The starting design was a 121-residue nanobody that sat against a bacterial protein of the protease inhibitor I42 family, with its CDR3 loop laid alongside one of the target's strands.

Target sequence: MIDICLGERIRIRLPENATTGYRWAIDHVDQTLIETITTEPHYPSNAVGSGGEVEFIFQSKKIGSGEIALKHWRHWEGDSSITQRFLLHFNVRS

Starting binder sequence: QVQLVESGGGLVQAGGSLRLSCTASGYTISELSVAWYRQAPGKERELVAAISIGGSTKYADSVKGRFTISRDNTKNTVSLQMDSLKPEDTAVYYCNAARDFFSPRVSVDFWGQGTQVTVSS

Folding the sequences together gives this model.
Amino acid sequence: MIDICLGERIRIRLPENATTGYRWAIDHVDQTLIETITTEPHYPSNAVGSGGEVEFIFQSKKIGSGEIALKHWRHWEGDSSITQRFLLHFNVRS
Amino acid sequence: QVQLVESGGGLVQAGGSLRLSCTASGYTISELSVAWYRQAPGKERELVAAISIGGSTKYADSVKGRFTISRDNTKNTVSLQMDSLKPEDTAVYYCNAARDFFSPRVSVDFWGQGTQVTVSS
Repeated sequence: MIDICLGERIRIRLPENATTGYRWAIDHVDQTLIETITTEPHYPSNAVGSGGEVEFIFQSKKIGSGEIALKHWRHWEGDSSITQRFLLHFNVRS
Repeated sequence: QVQLVESGGGLVQAGGSLRLSCTASGYTISELSVAWYRQAPGKERELVAAISIGGSTKYADSVKGRFTISRDNTKNTVSLQMDSLKPEDTAVYYCNAARDFFSPRVSVDFWGQGTQVTVSS
């Protein structure tokens, strides 16, 4: 659970090894409260580790409470392939 | 409401110095990781310098030895001292502040409006 102010961005960084075929993807977001955005040039100094990281960035746009749900899967294998989930509960305040 | 305000920009001749300041309102700046970015016309915004909550610093290779980032918690500011300025340092400089929630996996951040730095040859 996190509290954020309207206008702040939420950044989620998760380890990902692309050679396995598994990827993190959005399972569910409250799109009335937040918007997925393209990456701005805010470079972490290095990708640490051989597998790298994926970064999801969401712009807060409306006051309210909601969640971001991410899943680690092979999309062609469907939900039975999910190996990990990430859930973030958030509250946007003025 | 949270806000960052940059100041200290201006016009300076090559070889000169400027000191930029970033002041937070709505937060105590010692609780934030702060970074300076710059963006020249037609280019992407790039990291210049960063300072962690614990005081660790990081610099872009192009500014190492010339720029120094520092905190002054009594003034609720983070400053960027820019020495030996070059024409290629000309850009709008932005302050970005961030806070972490679960190690580096989740953070939130916000930007200031920017201050112009122009270095004449």

Every structure and every effect on binding described here was computed, not measured. Residues are numbered sequentially along each chain, not by an antibody scheme.

Binder residues R105, S107 and D109 made backbone-to-backbone hydrogen bonds with target R13, R11 and R9, respectively, and D109 also formed a salt bridge with R11. Side chains alternate sides along a strand, and the intervening ones met other partners: V106 touched target F86, while V108 lay against target I4, E8, R9 and I10. Binder R99 formed a salt bridge with target E8 and a hydrogen bond to the backbone of target D3. Binder F101, F110 and the framework residue V2 rested on target I2, E8 and C5, respectively. Each round changed the best binder so far, called the reference, and was compared with it.

Round 1 tried R99E+R105L, and this variant was predicted to bind far less strongly than the reference. No reliable pose emerged, so only the old contacts offered clues. Glutamate at 99 would put a negative charge beside target E8, plausibly turning attraction into repulsion, but its effect could not be separated from that of R105L.

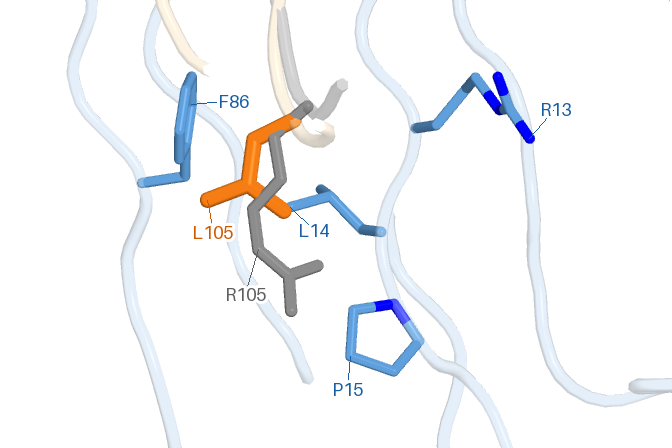
R105L beside target R13, L14, P15 and F86, with the old side chain in gray, the new one in orange and target residues in blue. Each close-up shows one of several predicted models, with close polar atoms joined by dashes; the description keeps to bonds found in a majority of the models.

Introduced in round 2, S107G+V108I lowered the predicted affinity. G107 kept the backbone bond to target R11, while I108 touched target I4 and E8 but no longer R9 or I10. The binder shifted, gaining contacts from its D100 and P104 to target R11 but losing the R99 salt bridge and V2's contact with target C5. Binder D109 also came near the like-charged target E55. A more flexible backbone, a larger side chain or both may have unsettled the fit.

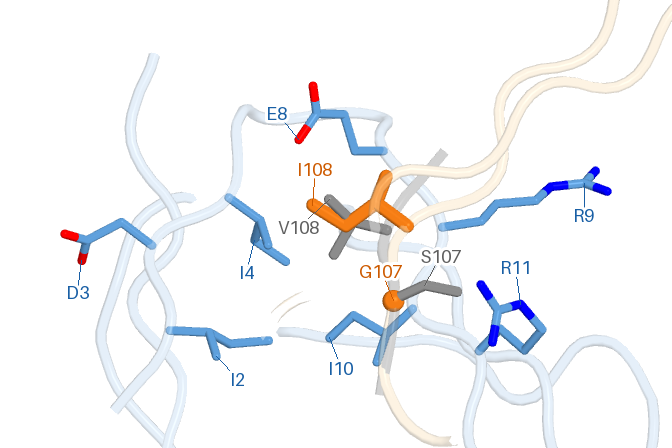
S107G+V108I with nearby target residues, including I4, E8, R9, I10 and R11.

With K58T+V106W in round 3, computed binding went down sharply. The variant could not be placed on the target with confidence. Binder K58, in CDR2, had made no lasting contact, whereas V106 had sat against target F86. Crowding by the large tryptophan ring was therefore the likelier cause, though neither change was tested alone.

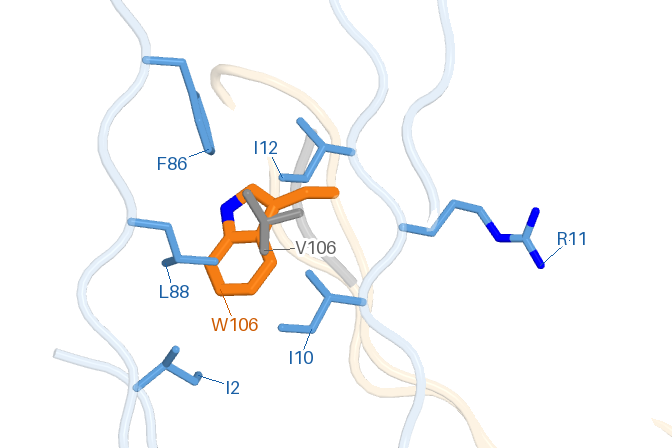
V106W among target I2, I10, R11, I12, F86 and L88.

The round 4 variant, S107E+D109F, appeared in the model to bind more strongly than the reference. Both backbone bonds survived, and the salt bridge to target R11 passed from position 109 to E107. F109 lay against target R9 and R11 and reached I57, although binder V108 lost contact with target R9 and I10. Arginine has a long hydrocarbon stem and a flat tip, both good surfaces for an aromatic ring, so the pair probably added nonpolar contact without giving up charge pairing. Both changes were carried forward.

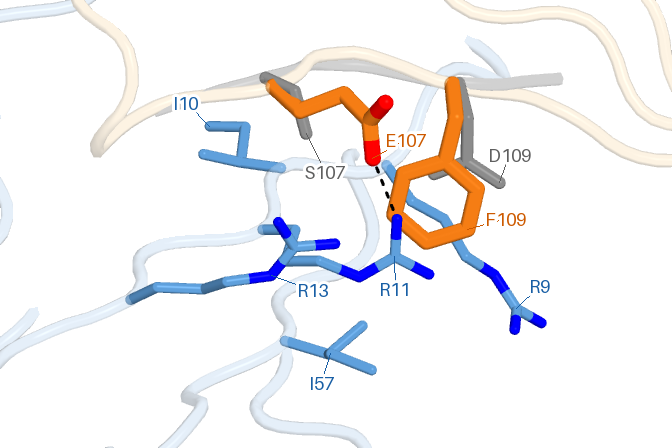
S107E+D109F beside target R9, I10, R11, R13 and I57.

In round 5, V106Y+F110Y compromised the predicted affinity. Y106 settled against target I2, I12, F86 and L88, which valine had only grazed in this reference, and Y110 added a hydrogen bond to target E8. Binder E107 and F109 gained contacts too. However, binder V2 came away from target C5 and E8, and V108 from target I4. Those losses may have outweighed the gains, a reason to inspect the whole interface after any change.

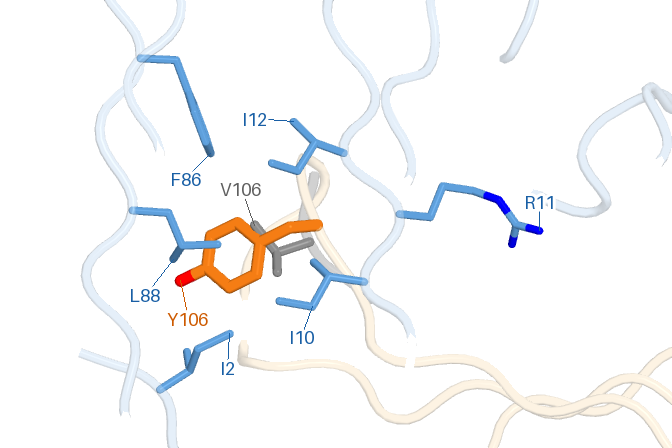
V106Y among target I2, I10, R11, I12, F86 and L88.

When F109W was made alone in round 6, modelled binding fell steeply. No dependable pose remained. Phenylalanine had fitted against target R9, R11 and I57, and the larger double ring was presumably harder to accommodate without disturbing the rest of the binder.

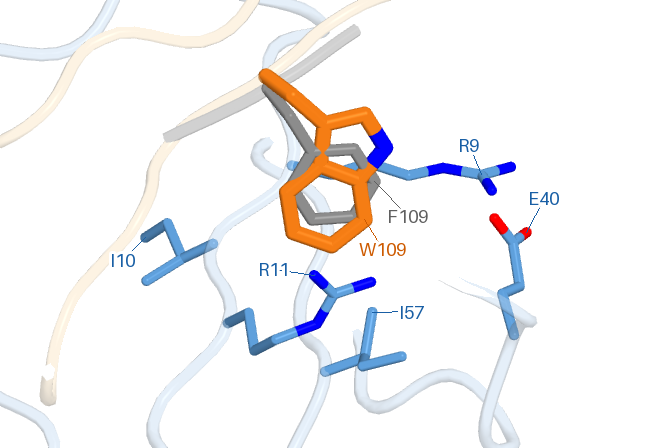
F109W beside target R9, I10, R11, E40 and I57.

Round 7 produced R105T+V108N, which was expected to bind much less strongly than the reference. Its position on the target was again uncertain. Binder R105 had been resting on target P15, and V108 on target I4 and E8. Threonine lacks arginine's reach, and a polar asparagine is a poor partner for isoleucine, so either change could have contributed.

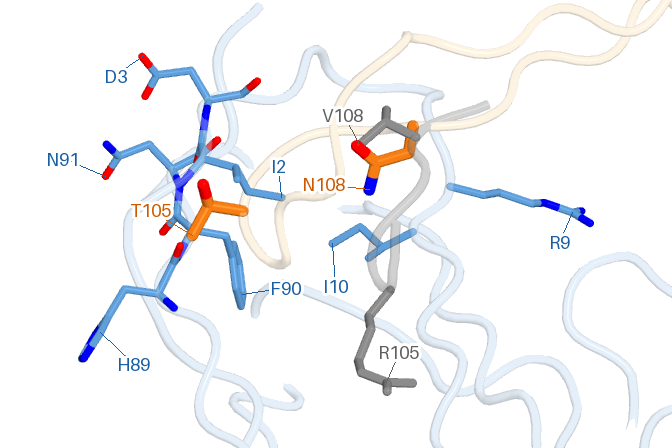
R105T+V108N laid onto the earlier design's pose, with target I2, D3, R9, I10, H89, F90 and N91.

Introduced into CDR1 in round 8, Y27R greatly improved the predicted affinity. Tyrosine had only brushed target C5 and E8, whereas arginine formed a salt bridge with E8. The binder's N-terminus also engaged: Q1 lay on target L6, while V2 made a backbone hydrogen bond with L6 and touched target G7. These gains apparently outweighed any repulsion between R27 and the nearby target R93. Y27R joined S107E+D109F in the reference.

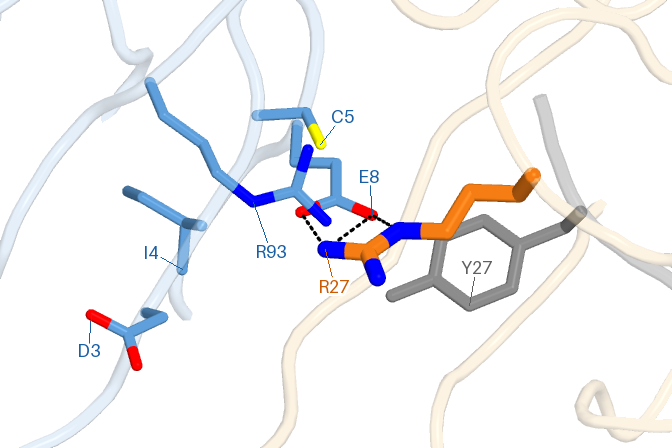
Y27R near target D3, I4, C5, E8 and R93.

With R27K+R105V in round 9, computed binding dropped a long way. Lysine kept the positive charge but not the salt bridge to target E8, and binder V2 left target G7. V105 held the backbone bond to target R13 but touched F86 in place of P15. Lysine is shorter than arginine and lacks its broad hydrogen-bonding tip, which might explain the missing bridge, though the cost could not be divided between the changes.

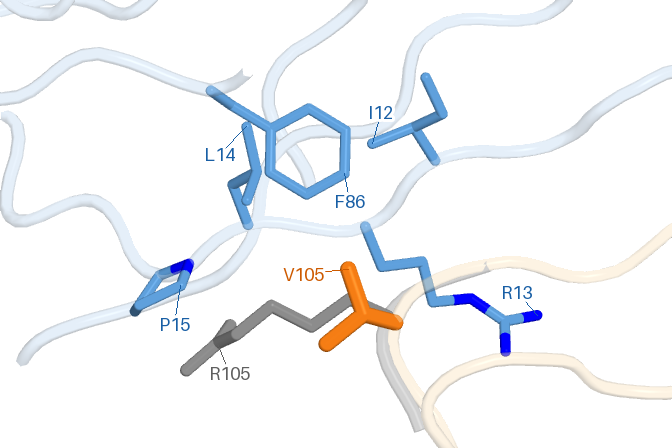
R105V beside target I12, R13, L14, P15 and F86.

The I53V variant of round 10 was predicted to bind about as strongly as the reference. Neither side chain at this CDR2 position stayed in contact with the target, so trimming it presumably mattered little. The reference was left as it was.

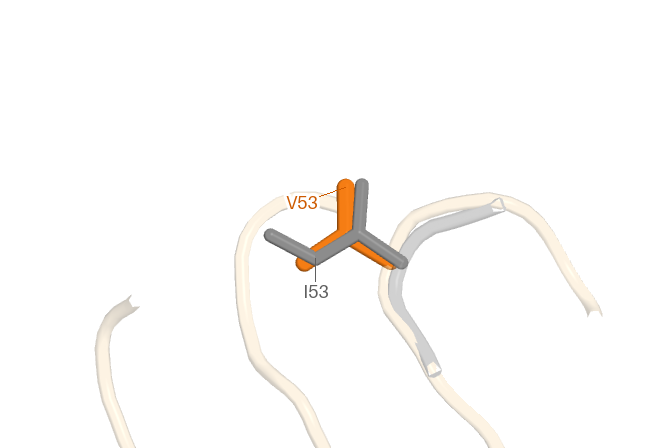
I53V, with no target residue close enough to be drawn.

In round 11, R105V+F109W severely reduced the modelled affinity. V105 again traded target P15 for F86. W109 kept phenylalanine's contacts and added target I10, yet binder Q1 and V2 lost their hold on target L6 and G7. Tryptophan could thus fit locally, but this pair of changes seemed to loosen another part of the interface.

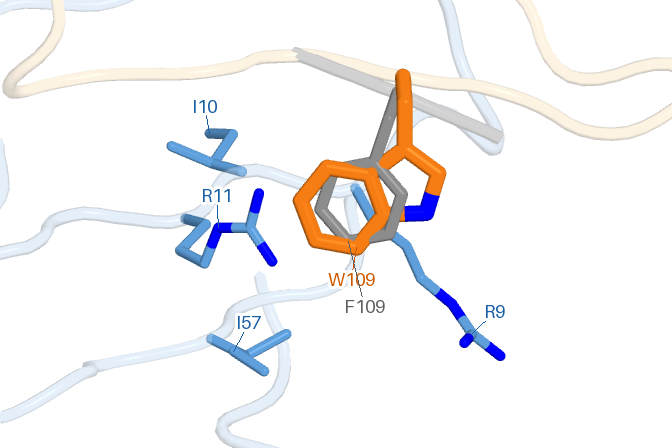
F109W beside target R9, I10, R11 and I57.

When round 12 made F101P+F110Y, predicted binding went far down. Proline gave up the contact that F101 had made with target I2, while Y110 rested on target E8 much as phenylalanine had. New contacts from binder R45 to target P41 and from F109 to target E40 did not compensate. Losing a ring and constraining the CDR3 backbone was a plausible cause, although F110Y could not be cleared.

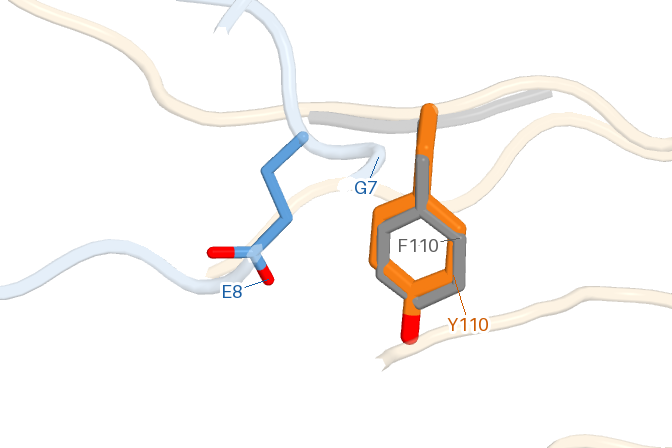
F110Y next to target G7 and E8.

The round 13 variant, R27Q+F110M, was computed to bind less strongly than the reference. Neutral glutamine could not form the salt bridge and scarcely reached target E8. Methionine only skimmed target G7 and E8, where the ring had lain against E8. Both changes thus loosened contact with the same glutamate, which probably accounted for the decline.

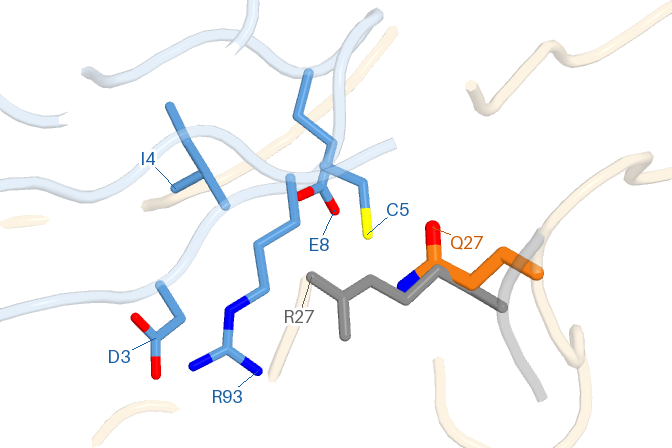
R27Q near target D3, I4, C5, E8 and R93.

Brought in for round 14, G26N+R27K gave a much poorer predicted affinity. N26 lost glycine's faint contact with target C5, K27 again failed to bridge to target E8, and the binder's N-terminus let go of target L6 and G7. Both lysine variants carried a second change, but together they suggested that charge alone was not enough at 27.

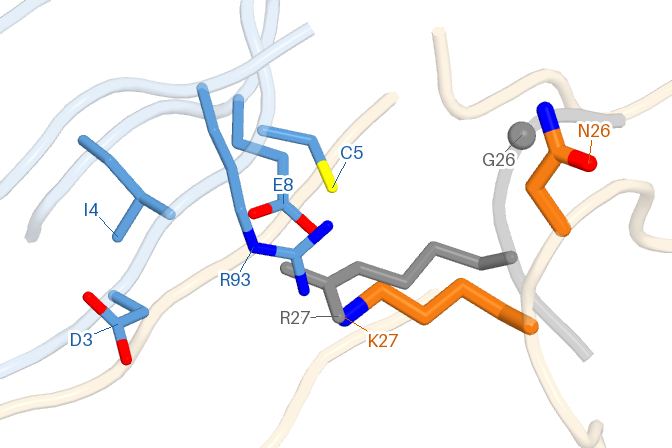
G26N+R27K near target D3, I4, C5, E8 and R93.

With I53V+P104K in round 15, modelled binding went up. Because I53V alone had made no clear difference to the same reference, P104K was the likely source. Its direct contacts explained little: proline had made no stable contact, and lysine only grazed target R13. Removing proline may have let the loop settle better just ahead of the paired strand. Both changes entered the reference.

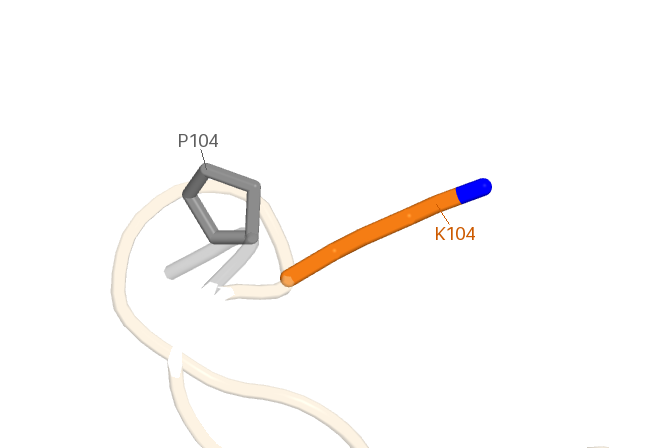
P104K, with no target residue close enough to be drawn.

In round 16, the F109N variant was predicted to bind more weakly than this new reference. Asparagine kept the backbone bond to target R9 but lost the packing against R9 and R11, and an added hydrogen bond from binder R105 to the backbone of target R13 did not make up for it. This single change supported the idea that the ring itself was useful.

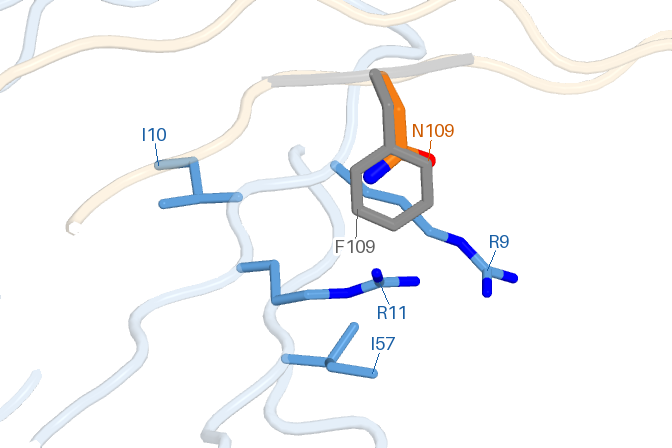
F109N beside target R9, I10, R11 and I57.

Introduced in round 17, R105I+F109M heavily compromised the computed affinity. In the reference, R105 both rested on target P15 and formed a salt bridge with target E53. Isoleucine lost both, touching target F86 and keeping the backbone bond to R13. M109 still covered target R9 and R11 and also reached I57, so the contacts pointed more to position 105, without isolating it.

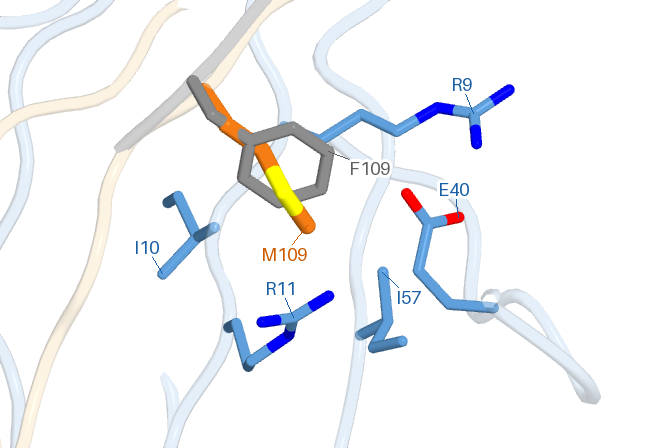
F109M beside target R9, I10, R11, E40 and I57.

The best design overall came from round 15 and carried Y27R+I53V+P104K+S107E+D109F. It was predicted to bind far better than the starting design, with a confidently modelled interface.

Final binder sequence: QVQLVESGGGLVQAGGSLRLSCTASGRTISELSVAWYRQAPGKERELVAAISVGGSTKYADSVKGRFTISRDNTKNTVSLQMDSLKPEDTAVYYCNAARDFFSKRVEVFFWGQGTQVTVSS

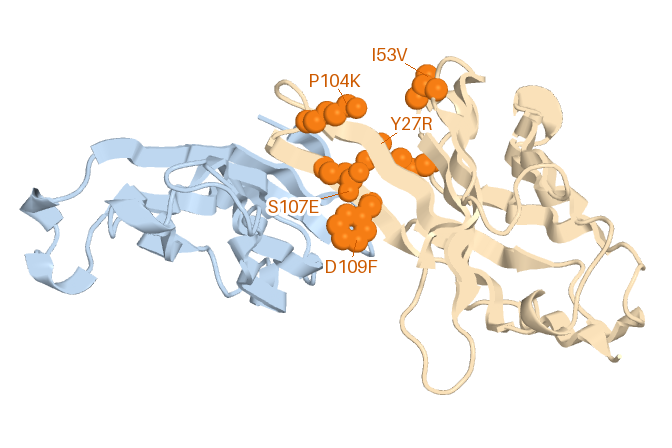
The whole final complex, with the target in pale blue, the binder in pale orange and side chains that differ from the start as orange spheres.

For this target, the predictions favored a CDR3 whose backbone at 105, 107 and 109 paired with target R13, R11 and R9. The preferred side chains were arginine at 105, reaching target P15 and E53, glutamate at 107 for target R11, and phenylalanine at 109 across target R9 and R11. Between them, compact valines at 106 and 108 met target F86, L88 and I4, while binder F101 and F102 covered target I2. Target E8 was the other focus, held by binder arginines at 27 and 99 and flanked by F110, with binder V2 bonded to the neighbouring loop at target L6. Lysine was preferred to proline at 104, for reasons that stayed unclear.

The predictions disfavored tryptophan or asparagine at 109. On the weaker evidence of paired changes, they also argued against replacing the arginines at 27, 99 or 105, putting large aromatics at 106, or giving up V108, F101 or F110. Extra local contacts did not pay off in the model when the binder's N-terminus lost its hold on the target.